What a nanobody needs to bind kinesin light chain

A helical tryptophan offers its broad indole ring at this site on a kinesin light chain from the Sordariomyceta fungi. Every structure and outcome here is a computer prediction, and none has been measured.

The target, possibly a single domain of the protein: MLTSIGNLASTFWKQGRWEEAEKLNIRVLEARKTKLGANHPDTLVSMGNLASTYRIQGRWKEAEKLEVQALEMSKMKLGTDHPDTLASMNDLAGIYWDSTRFEEAKTLMRHCVQLRGVRLGDKHLDYLSAAKTLARWES

The starting nanobody: QVQLQESGGGLVQAGGSLRLSCAASGNDLSLDVMGWYRQAPGKEREFVAAIAPNGGTNYADSVKGRFTISRDNAKNTVYLQMNSLKPEDTAVYYCASIQDGYWGQGTQVTVSS

The predicted pose of the binder on its target:
Amino acid sequence: MLTSIGNLASTFWKQGRWEEAEKLNIRVLEARKTKLGANHPDTLVSMGNLASTYRIQGRWKEAEKLEVQALEMSKMKLGTDHPDTLASMNDLAGIYWDSTRFEEAKTLMRHCVQLRGVRLGDKHLDYLSAAKTLARWES
Amino acid sequence: QVQLQESGGGLVQAGGSLRLSCAASGNDLSLDVMGWYRQAPGKEREFVAAIAPNGGTNYADSVKGRFTISRDNAKNTVYLQMNSLKPEDTAVYYCASIQDGYWGQGTQVTVSS
């Protein structure tokens, strides 16, 4: 049930229906906090999904708050080089970039690219995407 | 590399209209969600409007009903039609390719009372 609502929110997000995606993501996040706990990996994913919606709306402070929480908890629960932790790193760096915090964005993305290279390899799509982004930011 | 170039800014009287354009250029150009943002002197950059590739749009409350974002995918261009302009709309307006982190250099819009 919660996964189906999360999938609908993702569909709305891709269709540009960001207010609808936000409402669904808030419902999923609150339900997962209640059912699974604030530290559960699925709850952390829901934090990231909501942050992504806030980011596109230019609500960078709200996005940062959620993504920092998700990142710190992911480091504790899953480890600093876990793919989900690195996804949070990548997303937080993007929030910093969009809000003109360029050096913070570059520092975090460099770390993400390094760890993705070690963990996933230099042919993995997630590594290549982060490396391309970093190269663009540093050019 | 992708470059975004805004145009159409200028000085306008309150109640007037302007149309901003954002032309994208570069090799292997791919535009996803595009947006307009603005930054007034002494203020943080803020969201104005965004448009998805399928045409879905979202607007900041302060501009809803007055501004219209549109895109011409064949020309790789995004537009912002700004009507009923107010002095508080005065800002540098930036075009962005949001998921890829490309930003334009900005175009100044000044609305006099």

Numbering runs sequentially along each chain, not by an antibody scheme. That tryptophan, target Trp18, initially meets binder Val33, Ala50 and Asn58. Each mutant is compared with the parent, the best design so far.

Q: Would you keep the Ile51Val mutant or drop it?

A: Either way; predicted binding doesn't shift, and the parent stays. In CDR2, Ile51 only grazes target Trp18, and the shorter valine makes no lasting contact, so there was probably little to lose.

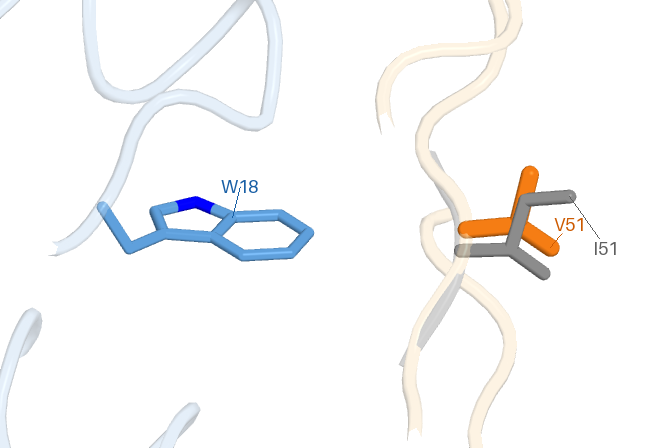
Ile51Val, with the old side chain gray, the new one orange and target Trp18 blue. Throughout, dashed lines are the polar contacts of just the one model drawn; the text follows the consensus of the predictions, so the two can differ.

Q: Is Tyr102Ser deleterious to binding of the target?

A: No, it is predicted to be neutral, and is not adopted. This CDR3 tyrosine lies against target Arg136, which serine hardly reaches. Aromatic rings often pair well with arginine, but this pairing seems dispensable.

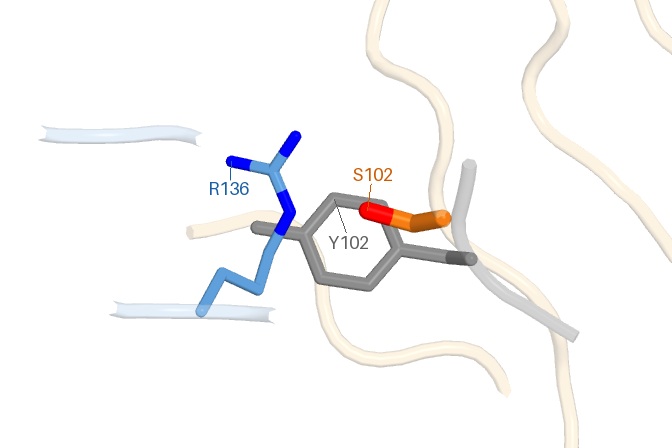
Tyr102Ser beside target Arg136.

Q: Does Ala52Leu weaken or strengthen the association with the target?

A: It greatly weakens the predicted association, so alanine stays. Ala52 in CDR2 rests against target Gln15, whereas the leucine mutant cannot be placed reliably on the target. The larger side chain probably lacks room.

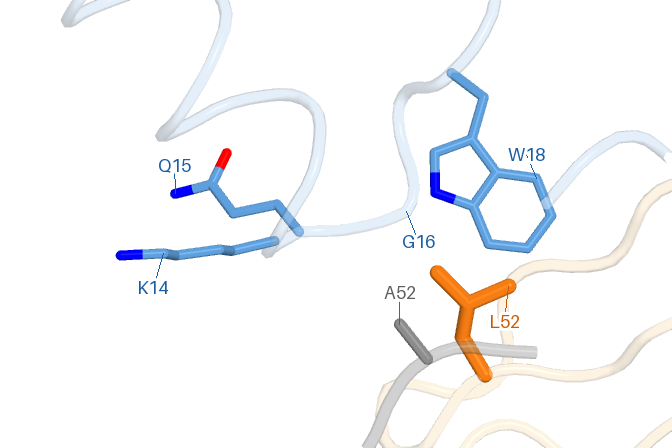
Ala52Leu with target Lys14, Gln15, Gly16 and Trp18.

Q: Should the Thr57Arg mutant be kept or dropped?

A: It hardly matters; modelled binding holds level, and the parent stands. Both side chains at this CDR2 position merely brush target Gly16, and the added charge finds no partner.

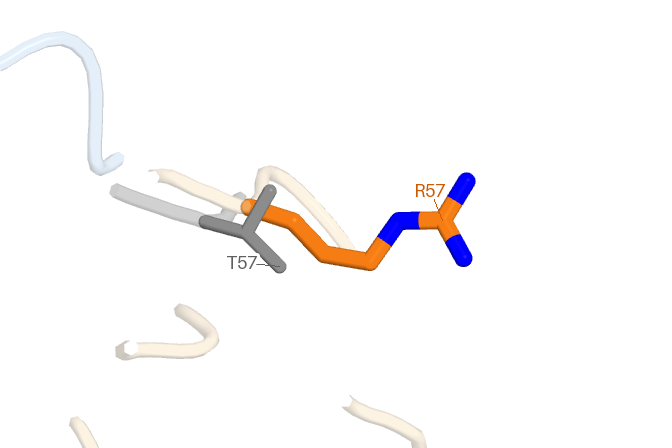
Thr57Arg, with no target residue near enough to draw.

Q: Does Asp100Asn harm binding?

A: No, the computed effect is neutral, and aspartate remains. Either CDR3 residue makes only glancing contact with target Arg136, suggesting that the negative charge contributes little despite the nearby arginine.

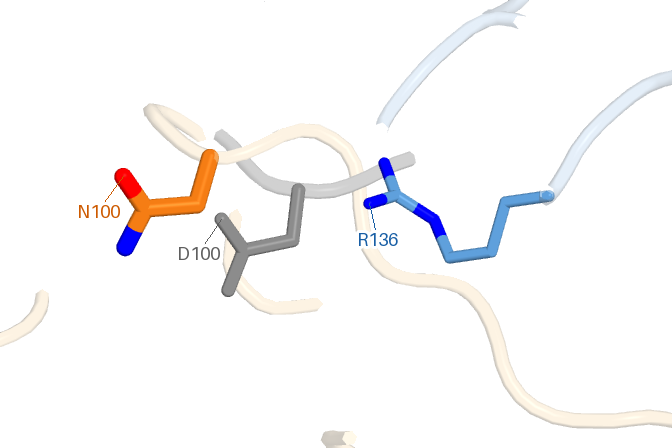
Asp100Asn beside target Arg136.

Q: Does Thr57Ala loosen or tighten the association?

A: It tightens it in the prediction, and this mutant becomes the parent. Threonine skims target Gly16, while alanine has no persistent target contact. The contacts do not explain the gain.

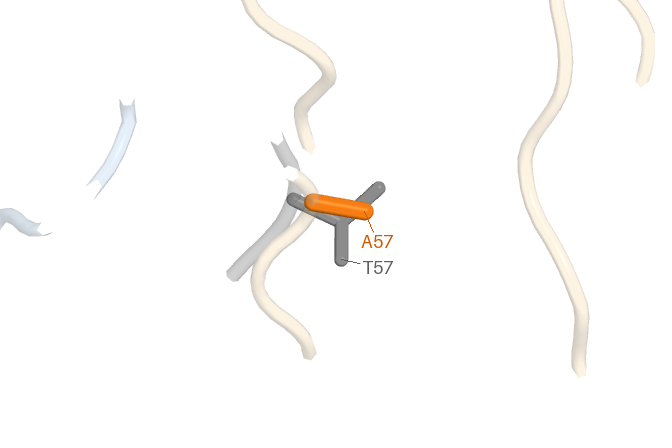
Thr57Ala, with no target residue near enough to draw.

Q: Would you keep or drop Ala52Thr?

A: Either would do; expected binding is similar, and alanine stays. Threonine trades packing against target Gln15 for packing against Lys14 and a hydrogen bond to its backbone. Binder Phe47 also meets target Trp18, and binder Asn58 bonds to the backbone of target Gly16. A modest enlargement apparently fits, though the added contacts bring no net benefit.

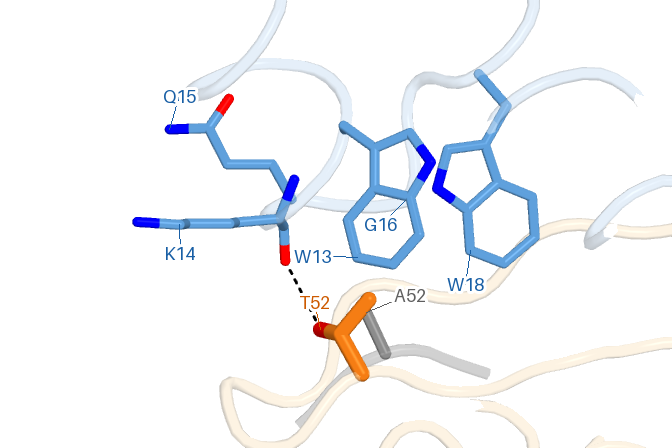
Ala52Thr with target Trp13, Lys14, Gln15, Gly16 and Trp18.

Q: Is Ile51Leu deleterious?

A: No, it is neutral for predicted binding and is left behind. Like isoleucine, leucine only skirts target Trp18. Together with the valine mutant, this suggests that the exact aliphatic shape matters little here.

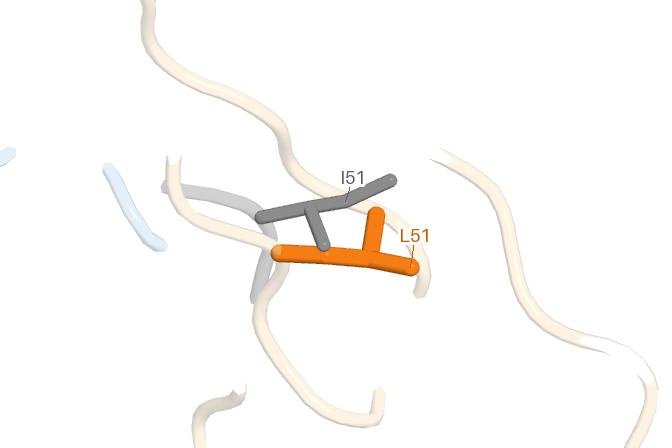
Ile51Leu, with no target residue near enough to draw.

Q: Does Ala52Phe strengthen or weaken the association?

A: It weakens the modelled association severely and is discarded. Alanine fits against target Gln15, but with phenylalanine no dependable arrangement of the complex emerges. A size limit would explain why threonine is tolerated while leucine and phenylalanine are not.

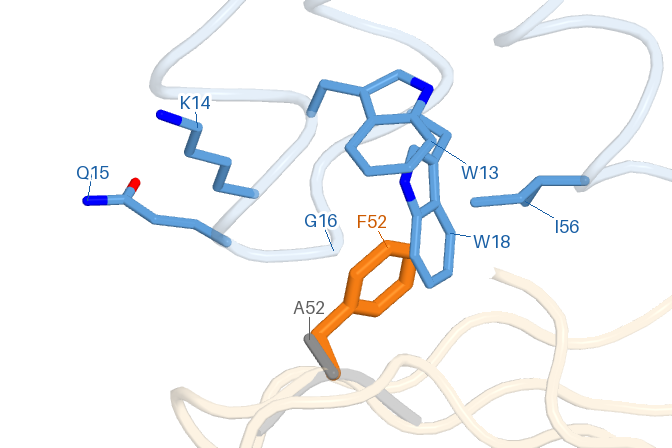
Ala52Phe laid onto the parent's pose, with target residues including Lys14, Gln15 and Trp18.

Q: Is Gly101Ser one to keep or to drop?

A: Keep it; predicted binding improves, making this the parent. The CDR3 glycine uses its backbone to hydrogen-bond with target Arg136. Serine preserves that bond and adds others to target Arg55 and Asp98. Its small hydroxyl, both a donor and an acceptor, plausibly suits this patch of mixed charge.

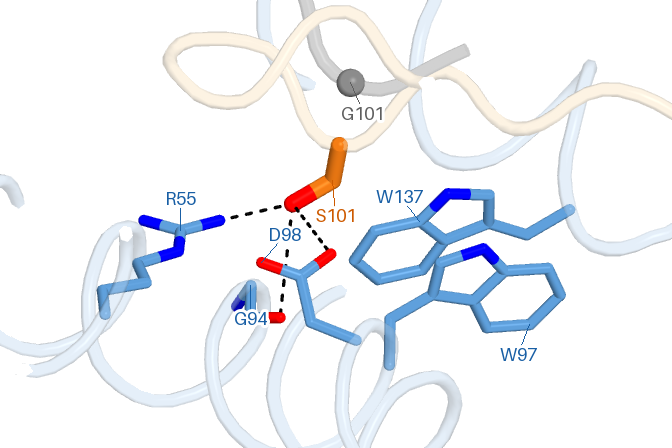
Gly101Ser with target Arg55, Gly94, Trp97, Asp98 and Trp137.

Q: Is Ala50Ser detrimental to binding?

A: Yes, strongly so in the prediction, and alanine is retained. Both residues at this CDR2 position sit against target Trp18, but the mutant loses a contact between binder Val33 and target Trp13. Burying a hydroxyl against the indole may be costly and may disturb nearby packing.

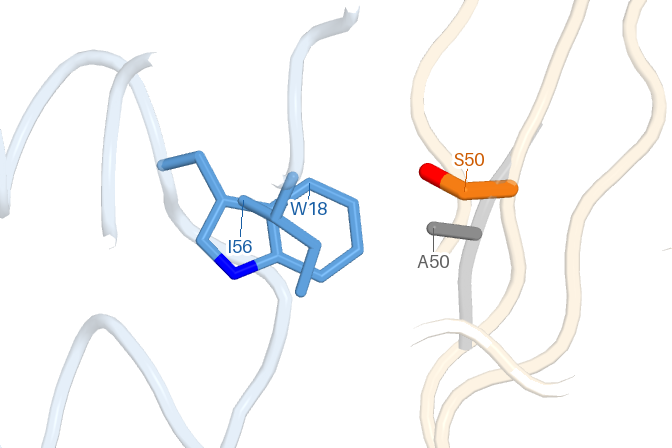
Ala50Ser with target Trp18 and Ile56.

Q: Does Ala50Arg make the association weaker or stronger?

A: Far weaker, as computed, so the parent stands. Where alanine nestles against target Trp18, arginine leaves the binder without a credible placement. With serine also disfavored, this position seems to need something both small and nonpolar.

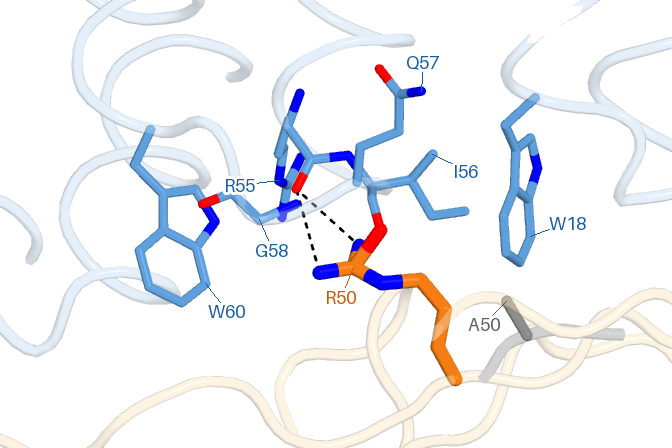
Ala50Arg with target residues including Trp18, Ile56 and Trp60.

Q: Would you keep the Asn58Gly mutant or drop it?

A: Keep it; modelled binding improves, and it becomes the parent. In CDR2, Asn58 leans on target Trp18 and hydrogen-bonds to Glu19, whereas glycine just grazes Gly16 and Trp18. Binder framework Lys64 now forms a salt bridge with target Glu19, although binder Asp61 brings a like charge close by. The backbone of binder Ser101 also gains a hydrogen bond to target Trp97. Removing the side chain may let the binder settle into a better position.

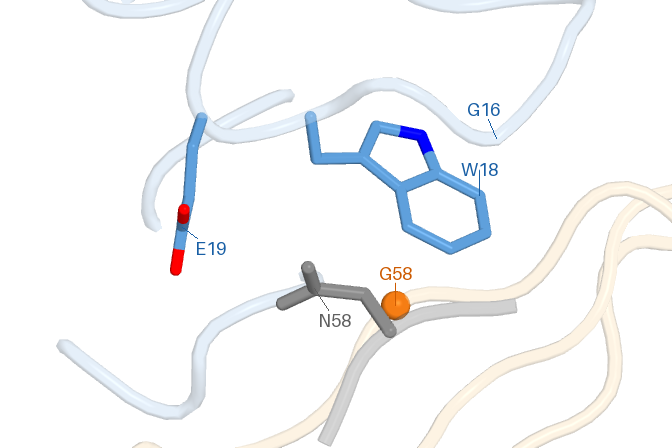
Asn58Gly with target Gly16, Trp18 and Glu19.

Q: Is Asp32Tyr deleterious to binding?

A: No, it is predicted to be neutral and is not carried forward. Neither CDR1 residue holds a target contact. Elsewhere, binder Arg45 gains packing against target Thr100, and binder Ile98 meets target Arg55 through packing and a backbone hydrogen bond, to no evident advantage.

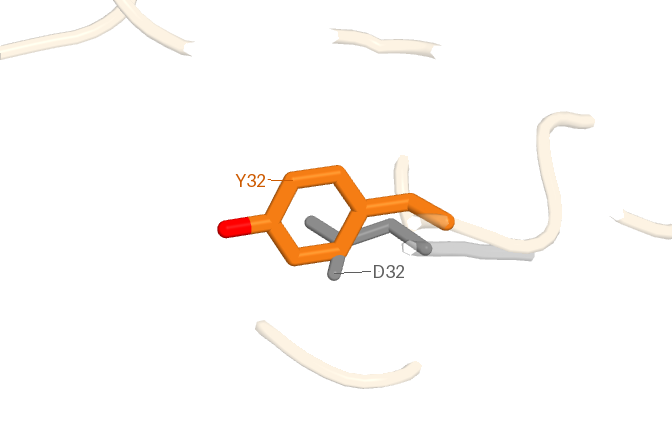
Asp32Tyr, with no target residue near enough to draw.

Q: Does Gln99Met weaken or strengthen the association?

A: Neither, by prediction, so glutamine stays. In the parent, this CDR3 residue has no stable target contact, while methionine lies against target Trp13 and Arg55. The cost of ordering a flexible side chain may offset that packing.

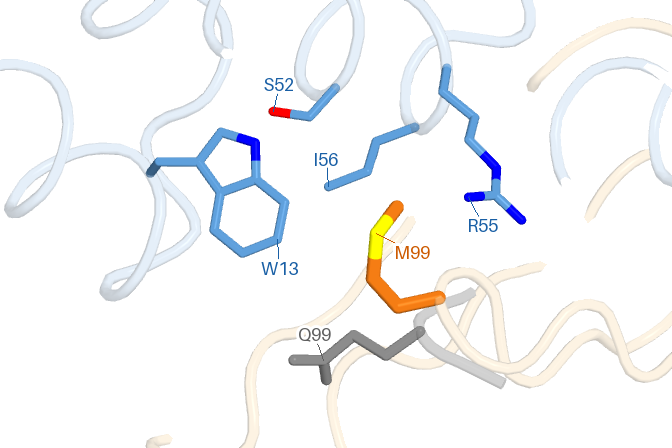
Gln99Met with target Trp13, Ser52, Arg55 and Ile56.

Q: Should Gly56Leu be kept or dropped?

A: Drop it; predicted binding suffers badly. The CDR2 glycine lightly touches target Gln15, Gly16 and Trp18, while leucine presses on Gln15 and Arg17. Binder Arg45 gains a backbone hydrogen bond to target Trp60, and binder Ile98 meets target Arg55. However, binder Lys64 loses its salt bridge to target Glu19, and binder Ser101 its bond to target Trp97. The added bulk may shift the binder, or the loop may need glycine's flexibility.

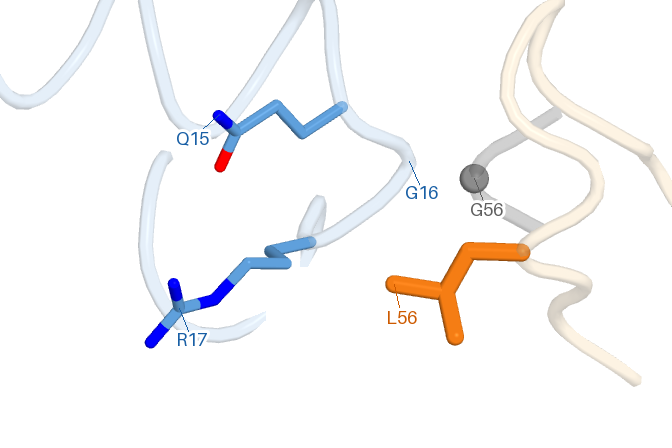
Gly56Leu with target Gln15, Gly16 and Arg17.

The best design combines Thr57Ala, Asn58Gly and Gly101Ser. Its interface is confidently modelled, and its predicted binding is far better than that of the starting nanobody.

Its sequence: QVQLQESGGGLVQAGGSLRLSCAASGNDLSLDVMGWYRQAPGKEREFVAAIAPNGGAGYADSVKGRFTISRDNAKNTVYLQMNSLKPEDTAVYYCASIQDSYWGQGTQVTVSS

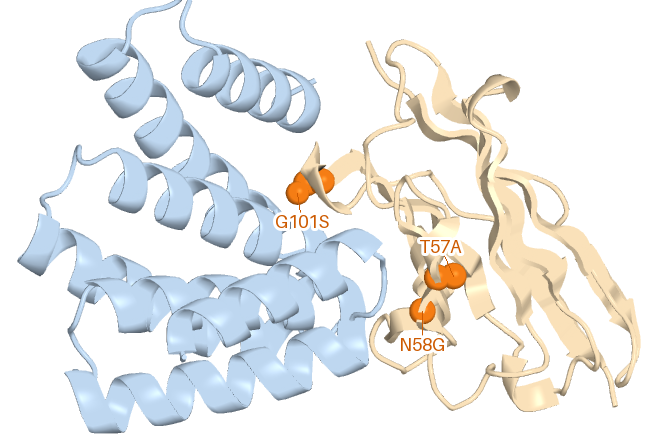
The final complex, with the target pale blue, the binder pale orange and side chains that differ from the start as orange spheres.

The predictions favor a close nonpolar fit around target Trp18, supplied by binder Val33, Ala50 and Ala52. Binder Tyr37, Phe47, Ile98 and Trp103 cover target Ile56 and Trp60, while binder Glu44 and Lys64 form salt bridges with target Lys61 and Glu19, though none of these six binder positions is tested by mutation. In CDR3, serine is favored at 101, where it ends up hydrogen-bonded to target Arg55 and Trp97 and resting against Trp137. Binder positions 32, 51, 99, 100 and 102 are indifferent to the mutations tried.

Above all, the predictions favor small residues in CDR2: alanine at 50 and 57, alanine or threonine at 52, and glycine at 56 and 58. They argue against polarity at 50 and against bulk at 50, 52 or 56.